The target was a DUF6891 domain-containing protein from Nocardia.

Target sequence: MDDVGVWDTRVADTDCDRLVRVFAALRGRQVAALHSAGQEMSQGLAEVDELLAGAPEFIGYCFYHRDDVERAIAGGGLYIAFGPRDPEVEETEGPAIGRIVVEELTKAGLTTSWDGTFEQRILIESFHWNQTF

Starting nanobody, numbered sequentially along the chain: QVQLVESGGGLVQSGDSLRLSCTASGRILIFSSVGWYRQAPGKRRELVADISRGGIINYADSVKGRFTISRDNTKDTVYLQMNSLKPEDTAVYYCNALRPQFELSYWGKGTQVTVSS

Modelled complex:
């Protein structure tokens, strides 16, 4: 079948498929990666705090919230929030967490924009959200 | 739920000094860029001074040399020292805290500063 030029019927990876694999890879690198954490930023941070309280193995976190998904659906890309476990070291250790996130996103073929600082979220450019619920 | 509280306002004479304080109901200001804003009757709210988390300070031209913004991270408090007050400084003064990555912005309810001539 494969060696006779038949079209590969497997659906190409979507950006959501890539993101699922990225988030799994991030957890293997001690980054607590949460899908659709909360409706908006405050709720997303609260979900992260709750998860980290029960999971001392994580050195940092990342997530997007449901309003971020709405922005991605509207063509605005997908923003990823991130940080170290301890907010006291956000300026010094935050960029290292961000670099881990960008590394895994880039390995998955997603294009990112980020200034390298803790003051800006990572943007996945032109993210095509095709997941329902 | 974070709440900011301004204090230190009052009625003073031209040339007097006041020190405003901004505090929060949780440890939030040490992780924030903090700004003082003011709104006089019939005017739009305007930035007076801000201080980034890393200590970068900006002042409105109208207050340079007279006002000093500072932060005390051991108390999670931000101050505005207002010297050489003028009647034109009369306004409600507001504290604003911003966590830039998260675009979370918190406002206080304001403290009245009235400067009589």
């Amino acid at each position: 079948m494969d060696d006779v030029g038949v079209w590969d019927t497997r659906v190409a990876d979507t950006d959501c498929d890539r993101l699922v694999r990225v988030f799994a890879a991030l957890r293997g690198r001690q980054v607590a990666a949460l899908h659709s954490a909360g409706q908006e930023m405050s709720q997303g941070l609260a979900e992260v705090d709750e998860l980290l309280a029960g999971a001392p193995e994580f050195i940092g976190y990342c997530f997007y919230h449901r309003d971020d998904v709405e922005r991605a659906i509207a063509g605005g890309g997908l923003y990823i929030a991130f940080g170290p476990r301890d907010p006291e070291v956000e300026e010094t250790e935050g960029p290292a967490i961000g670099r881990i996130v960008v590394e895994e996103l880039t390995k998955a073929g997603l294009t990112t924009s980020w200034d390298g600082t803790f003051e800006q979220r990572i943007l996945i450019e032109s993210f095509h959200w095709n997941q329902t619920f | 739920q974070v709440q900011l509280v301004e204090s230190g306002g009052g009625l003073v004479q031209s040339g007097d000094s006041l020190r405003l304080s901004c505090t929060a109901s949780g440890r939030i200001l040490i992780f924030s860029s903090v700004g003082w804003y003011r709104q006089a009757p019939g005017k739009r709210r305007e930035l007076v001074a801000d201080i980034s988390r890393g200590g970068i300070i900006n002042y409105a031209d109208s207050v340079k040399g007279r006002f000093t913004i500072s932060r005390d991270n051991t108390k999670d408090t931000v101050y505005l020292q207002m010297n050489s007050l003028k009647p034109e400084d009369t306004a409600v003064y507001y504290c604003n805290a911003l966590r830039p990555q998260f675009e979370l912005s918190y406002w206080g309810k304001g403290t009245q500063v009235t400067v009589s001539s």

Every structure and outcome here was computed, and none rests on a binding measurement.

In the first round, R53L appeared to leave the modelled nanobody far worse at binding the target. R53, in the binder's CDR2, had formed a salt bridge with the target's E90, lain against E91 and hydrogen-bonded to the backbone of P87. Leucine has neither the charge nor the hydrogen-bond donors for this acidic patch, which probably explained the loss, although the variant could not be placed reliably.

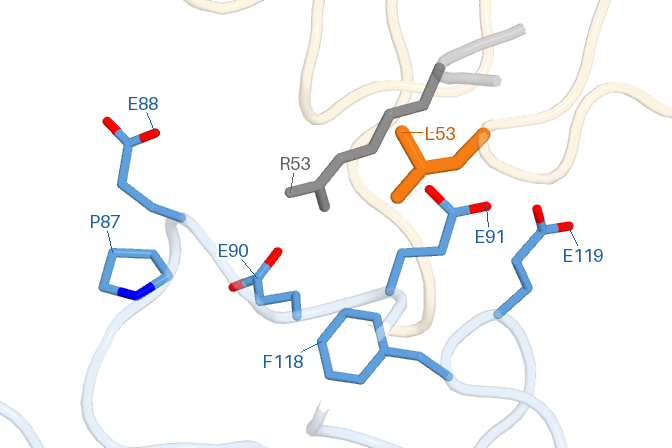
R53L near the target's P87, E90 and E91, with the old side chain in gray, the new one in orange and target residues in blue. Only one of the repeated predictions is pictured each time, with dashes for its possible hydrogen bonds; the description keeps to bonds found in a majority of the models.

In terms of predicted binding, L104R was a step backward from the parent sequence, which was still the starting design. L104, in the binder's CDR3, had rested against M41 on a target helix. Arginine put a long, charged side chain beside that greasy methionine, plausibly a poorer fit, but its position was too uncertain to tell what it touched.

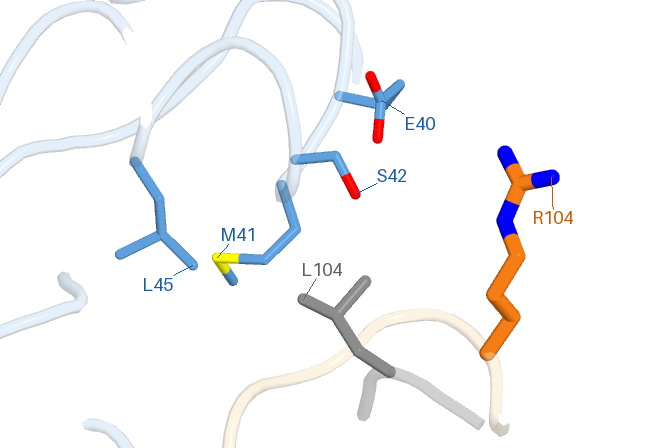
L104R, laid onto the earlier design's pose, beside the target's E40, M41, S42 and L45.

Computed binding with F102L worsened sharply. The binder's F102, also in CDR3, had nestled against the target's M41, L45 and F118, a hydrophobic cluster where a helix meets a loop. Leucine is hydrophobic too, yet the variant found no dependable binding mode. The cluster seemed to need something more specific, perhaps the size and flat face of the phenyl ring.

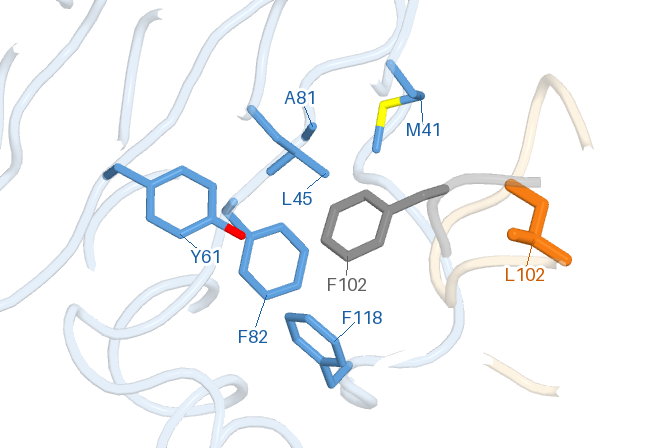
F102L among the target's M41, L45 and F118.

The L104W variant, built from the same parent sequence, was predicted to be much the weaker binder. Tryptophan offered the target's M41 more hydrophobic surface than leucine had, but the complex no longer came together convincingly. Arginine and tryptophan are both larger than leucine, so limited room was one possible reason for both results.

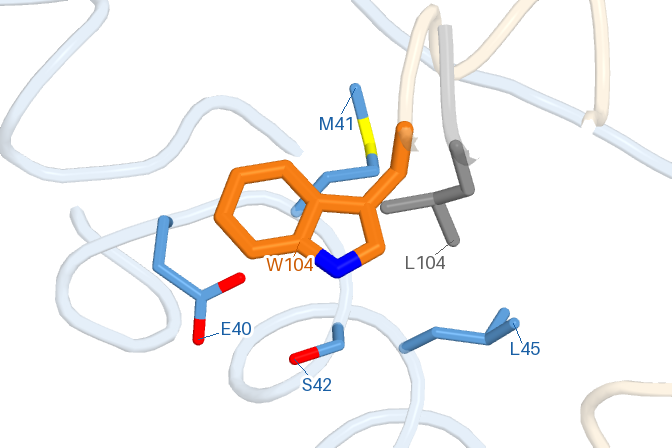
L104W next to the target's M41, S42 and L45.

With Q101I, predicted binding went down steeply. Q101 sat in the middle of the binder's CDR3, surrounded by the target's F82, F118, E119, Q120 and R121. Its side chain hydrogen-bonded to the backbone of F82 and F118, while its own backbone paired with that of E119. Isoleucine cannot make side-chain hydrogen bonds, so it likely left those target backbone groups without a partner. No trustworthy arrangement emerged for the variant.

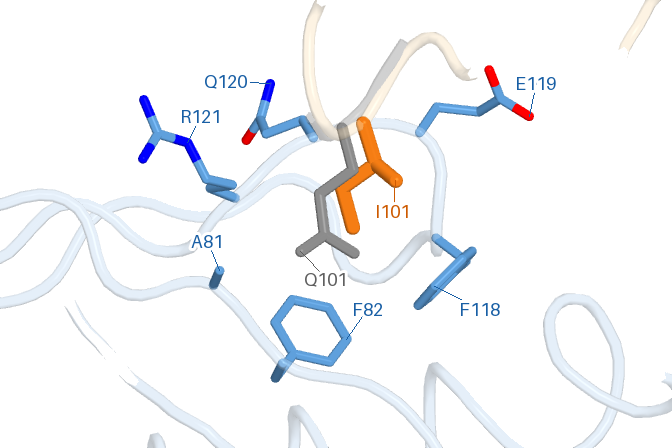
Q101I with the target's F82 and F118 through R121.

When Q101N was introduced, the computed verdict was severe impairment. Asparagine keeps glutamine's amide on a side chain one carbon shorter, yet even this conservative edit left the docking uncertain. Having the same chemical group was apparently not enough: it probably also had to reach the backbone of the target's F82 and F118.

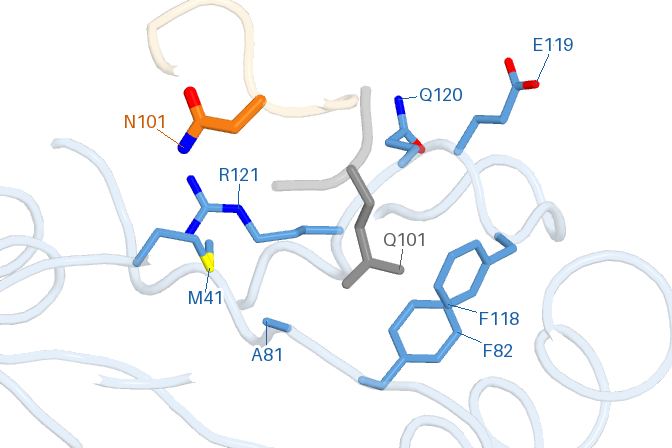
Q101N, laid onto the earlier design's pose, near the target's F82, F118 and E119.

Q101Y likewise seemed to make the modelled binder far worse at holding the target. Tyrosine can hydrogen-bond, but its hydroxyl sits at the end of a bulky, rigid ring. It was unlikely to reproduce glutamine's bonds to the target's F82 and F118 in such close quarters, and the model could not settle on a placement.

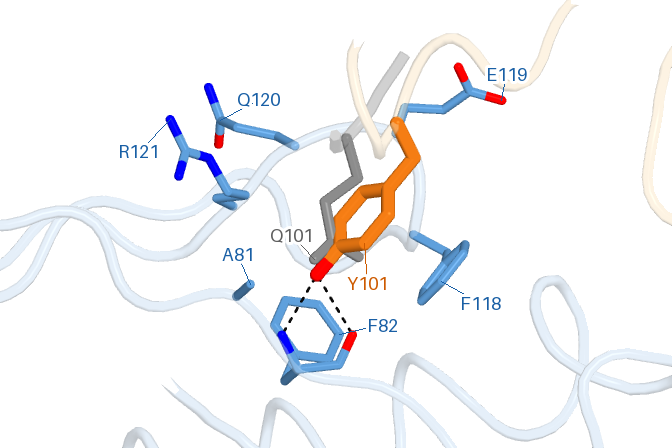
Q101Y beside the target's F82, F118, E119 and R121.

For predicted binding, R99P was a long step back from the parent sequence. R99, in the binder's CDR3, had made a salt bridge to the target's E90, the same glutamate that R53 engaged. Proline removed the positive charge and also restricted the loop's backbone. With no reliable structure for the variant, those effects could not be separated.

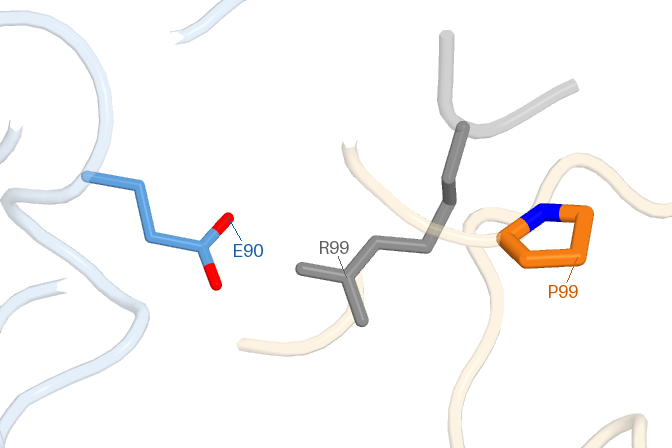
R99P and the target's E90.

Modelled binding with E103M fell heavily. The binder's E103 had only grazed the target's R121, so the contacts alone did not explain a loss this large, and the variant's own placement was doubtful. Glutamate's negative charge may have complemented the arginine even without close contact, something neutral methionine could not do.

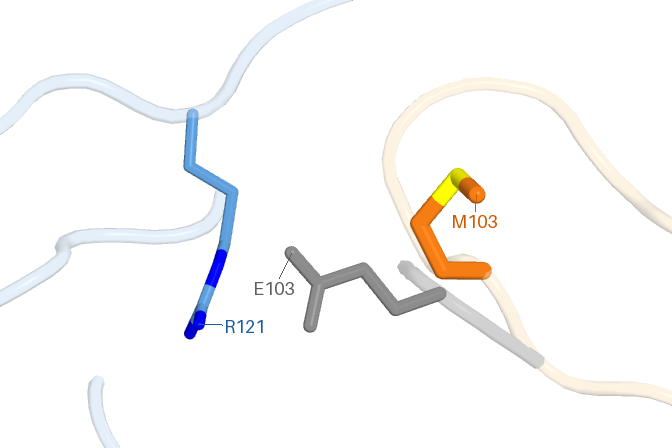
E103M near the target's R121.

The L98R variant came out as the stronger binder in the prediction and became the new parent sequence. Neither leucine nor arginine at this CDR3 position touched the target consistently. Elsewhere, the binder's R53 lost its hydrogen bond to the backbone of the target's P87, and the binder's L104 came away from the target's M41. The contacts therefore did not account for the gain. A shift in loop shape, or added positive charge facing an acidic target, might have contributed.

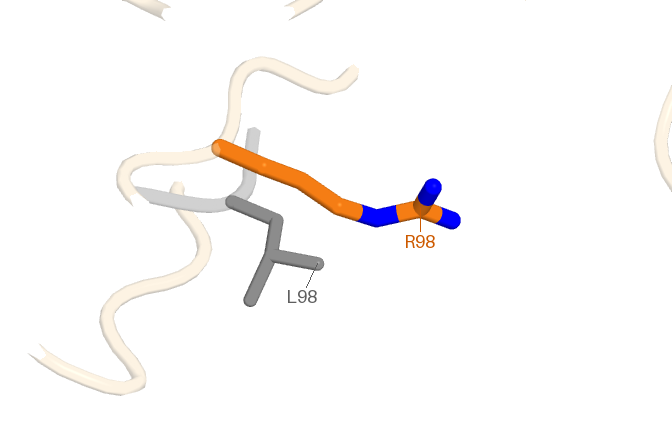
L98R, with no target residue close enough to be drawn.

With P100Y added to that new parent, predicted binding went up, and the edit was carried forward alongside L98R. In the parent sequence, the binder's P100 only brushed the target's E119, whereas tyrosine packed against it. An aromatic ring offers a broad surface to the carbon portion of a glutamate side chain, and this fuller contact was a likely source of the gain. Removing proline may also have let CDR3 adjust.

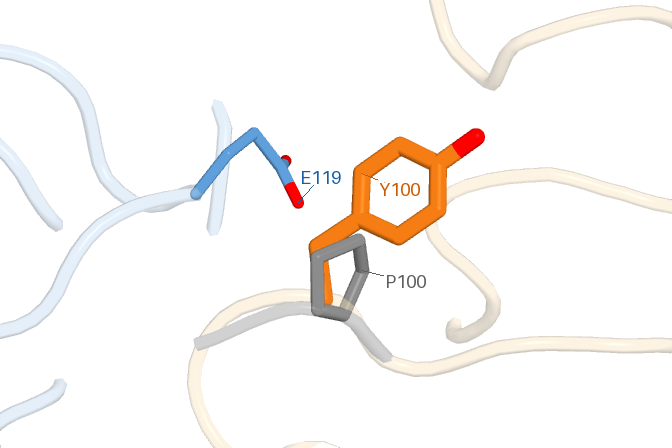
P100Y beside the target's E119.

Once Q101L was introduced into the updated parent, the model's verdict was major impairment. The binder's Q101 had kept its hydrogen bonds to the target's F82, F118 and E119. Leucine is close to glutamine in size but has no polar tip, and the variant lacked a credible docked structure. Together with isoleucine, asparagine and tyrosine, it suggested that this site needed both the amide and its particular reach.

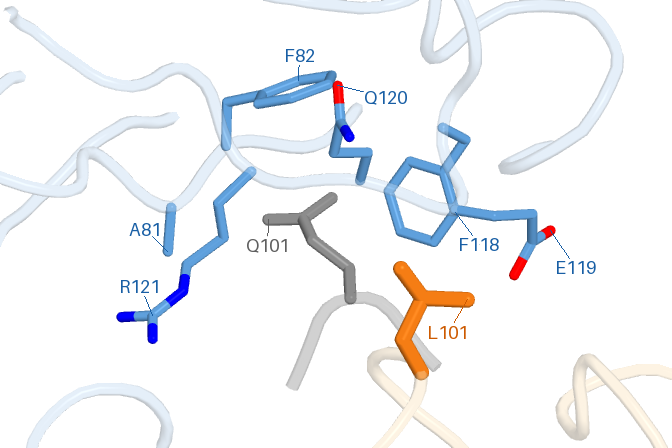
Q101L, laid onto the earlier design's pose, among the target's F82, F118, E119 and Q120.

In the model, R99H appeared to leave the nanobody much poorer at binding. Histidine is shorter than arginine and mostly uncharged at neutral pH, making it a weak substitute in the salt bridge to the target's E90. How this variant sat on the target was unclear. Still, histidine does not constrain the backbone as proline does, so the lost charge pair was the simplest explanation for both edits.

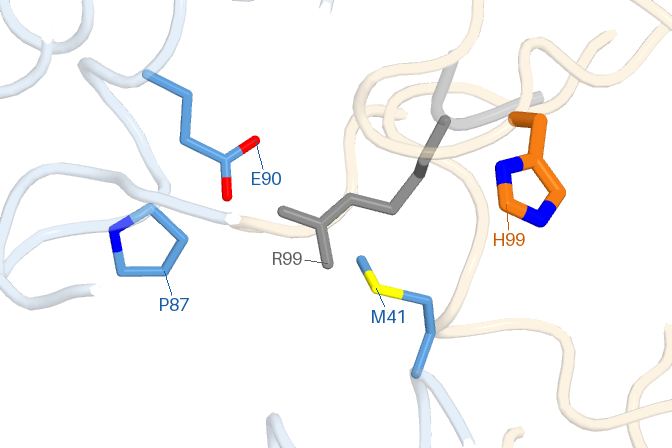
R99H near the target's M41, P87 and E90.

As far as computed binding went, F102K was a large step backward from the parent sequence. By this round, the binder's F102 touched the target's A81 as well as M41, L45 and F118. Lysine would have traded the ring for a thin, flexible chain and brought a charge into nonpolar surroundings, both probably costly. The prediction gave no firm position for the variant.

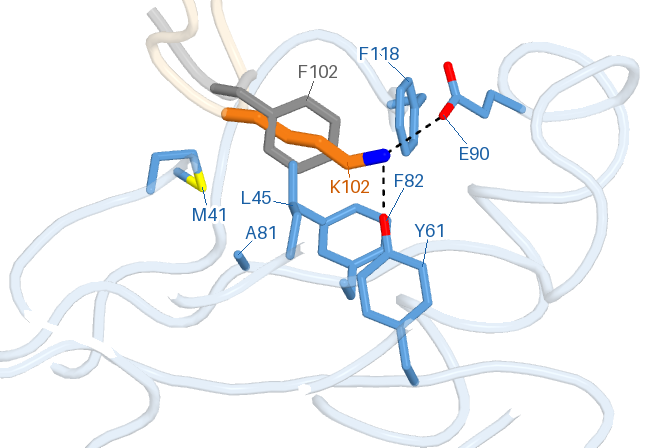
F102K among the target's M41, L45, A81 and F118.

Predicted binding with R53L, now tried on the parent carrying L98R and P100Y, again worsened greatly. This time the new contacts could be read: leucine still lay against the target's E91, but the salt bridge to E90 was gone. Since the parent had already lost the hydrogen bond to the target's P87, the comparison pointed to the charge pair as arginine's main contribution.

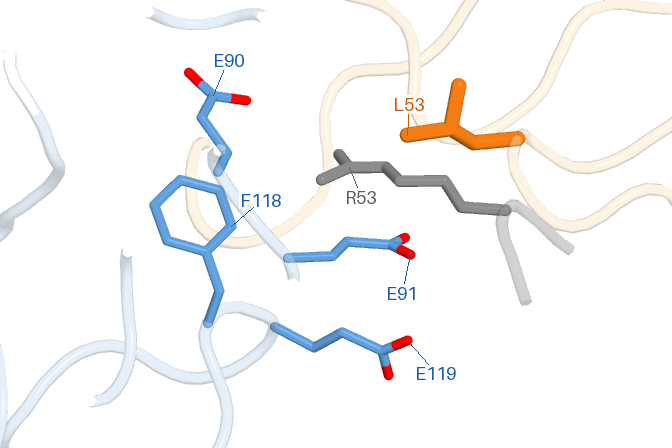
R53L beside the target's E90 and E91.

Built from the same parent sequence, the F102W variant was expected to be by far the weaker binder. Tryptophan kept an aromatic side chain for the target's M41, L45, A81 and F118, but enlarged it, and no well-defined complex resulted. With leucine and lysine also faring badly, the cluster seemed to select for phenylalanine's shape as well as its hydrophobicity.

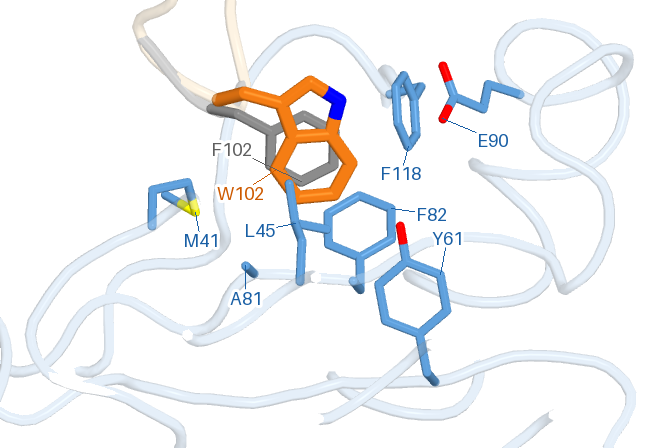
F102W with the target's M41, L45, A81 and F118.

With G54N, computed binding stayed about where it was, and the parent sequence was retained. The binder's G54, in CDR2, made only glancing contact with the target's E91, and asparagine did the same. This position apparently lay at the rim of the interface, with room for a small polar side chain but little for it to gain.

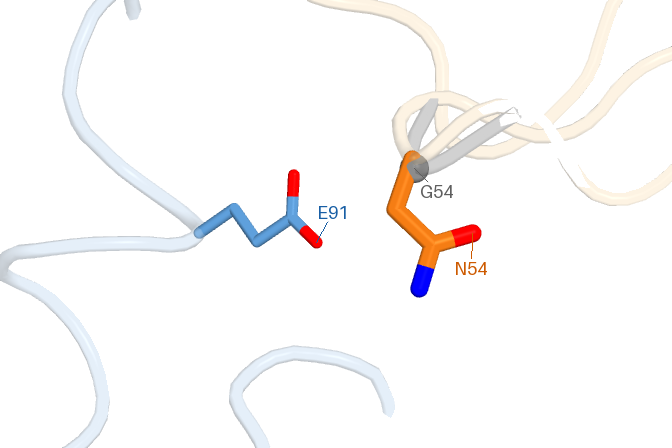
G54N near the target's E91.

When R53G was introduced, the predicted result was a heavy impairment. Glycine gave up the salt bridge to the target's E90 and scarcely reached E91. Leucine had preserved the packing on E91 and still lost badly, so the missing positive charge was the likeliest common cause.

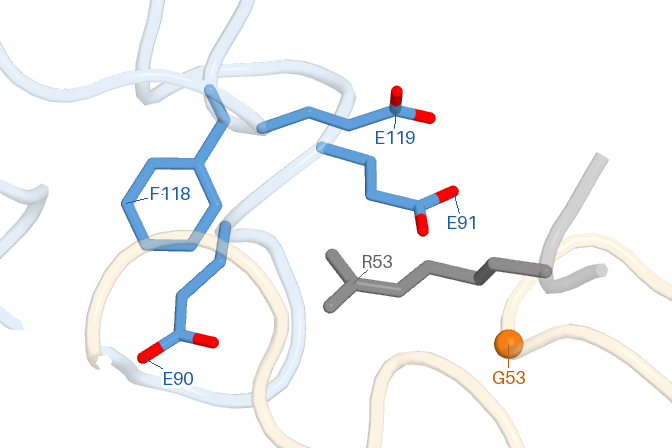
R53G near the target's E90 and E91.

The best design overall carried L98R and P100Y. It was predicted to bind far better than the starting nanobody, although its modelled interface was only moderately certain.

Final sequence: QVQLVESGGGLVQSGDSLRLSCTASGRILIFSSVGWYRQAPGKRRELVADISRGGIINYADSVKGRFTISRDNTKDTVYLQMNSLKPEDTAVYYCNARRYQFELSYWGKGTQVTVSS

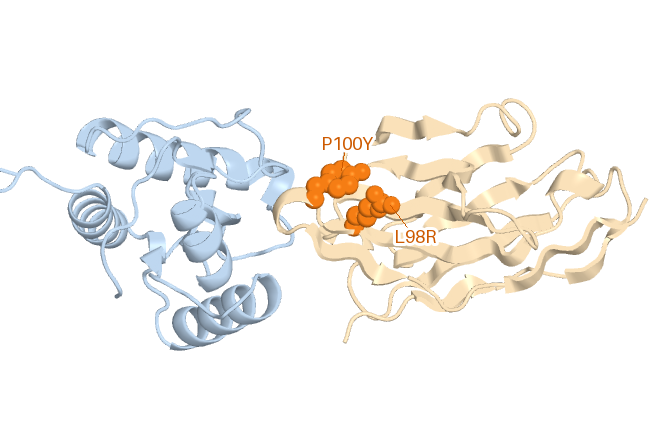
The whole final complex, with the target in pale blue, the binder in pale orange and the side chains that differ from the start as orange spheres.

Taken together, the predictions favored a binder anchored by Q101 and F102 in CDR3. Position 101 called for glutamine, whose amide reached the backbone of the target's F82 and F118. Position 102 called for phenylalanine against the target's M41, L45, A81 and F118. Around that core, they favored arginines at binder positions 53 and 99, both paired with the target's E90, and glutamate at 103, which formed a salt bridge with the target's R121 in the final model.

The predicted gains came from neighboring binder positions: tyrosine at 100, packed on the target's E119, and arginine at 98, for reasons the contacts left open. In the final model, CDR1 also took part, with R27 forming a salt bridge to the target's E88, L29 and I30 packing on that same residue, I30 also touching P87, and S32 hydrogen-bonding to E119. No round edited these CDR1 residues, so their importance remained untested.

The predictions argued against removing the binder's charge at 53, 99 or 103, putting a larger side chain at 104, or replacing Q101 or F102, even with close chemical relatives.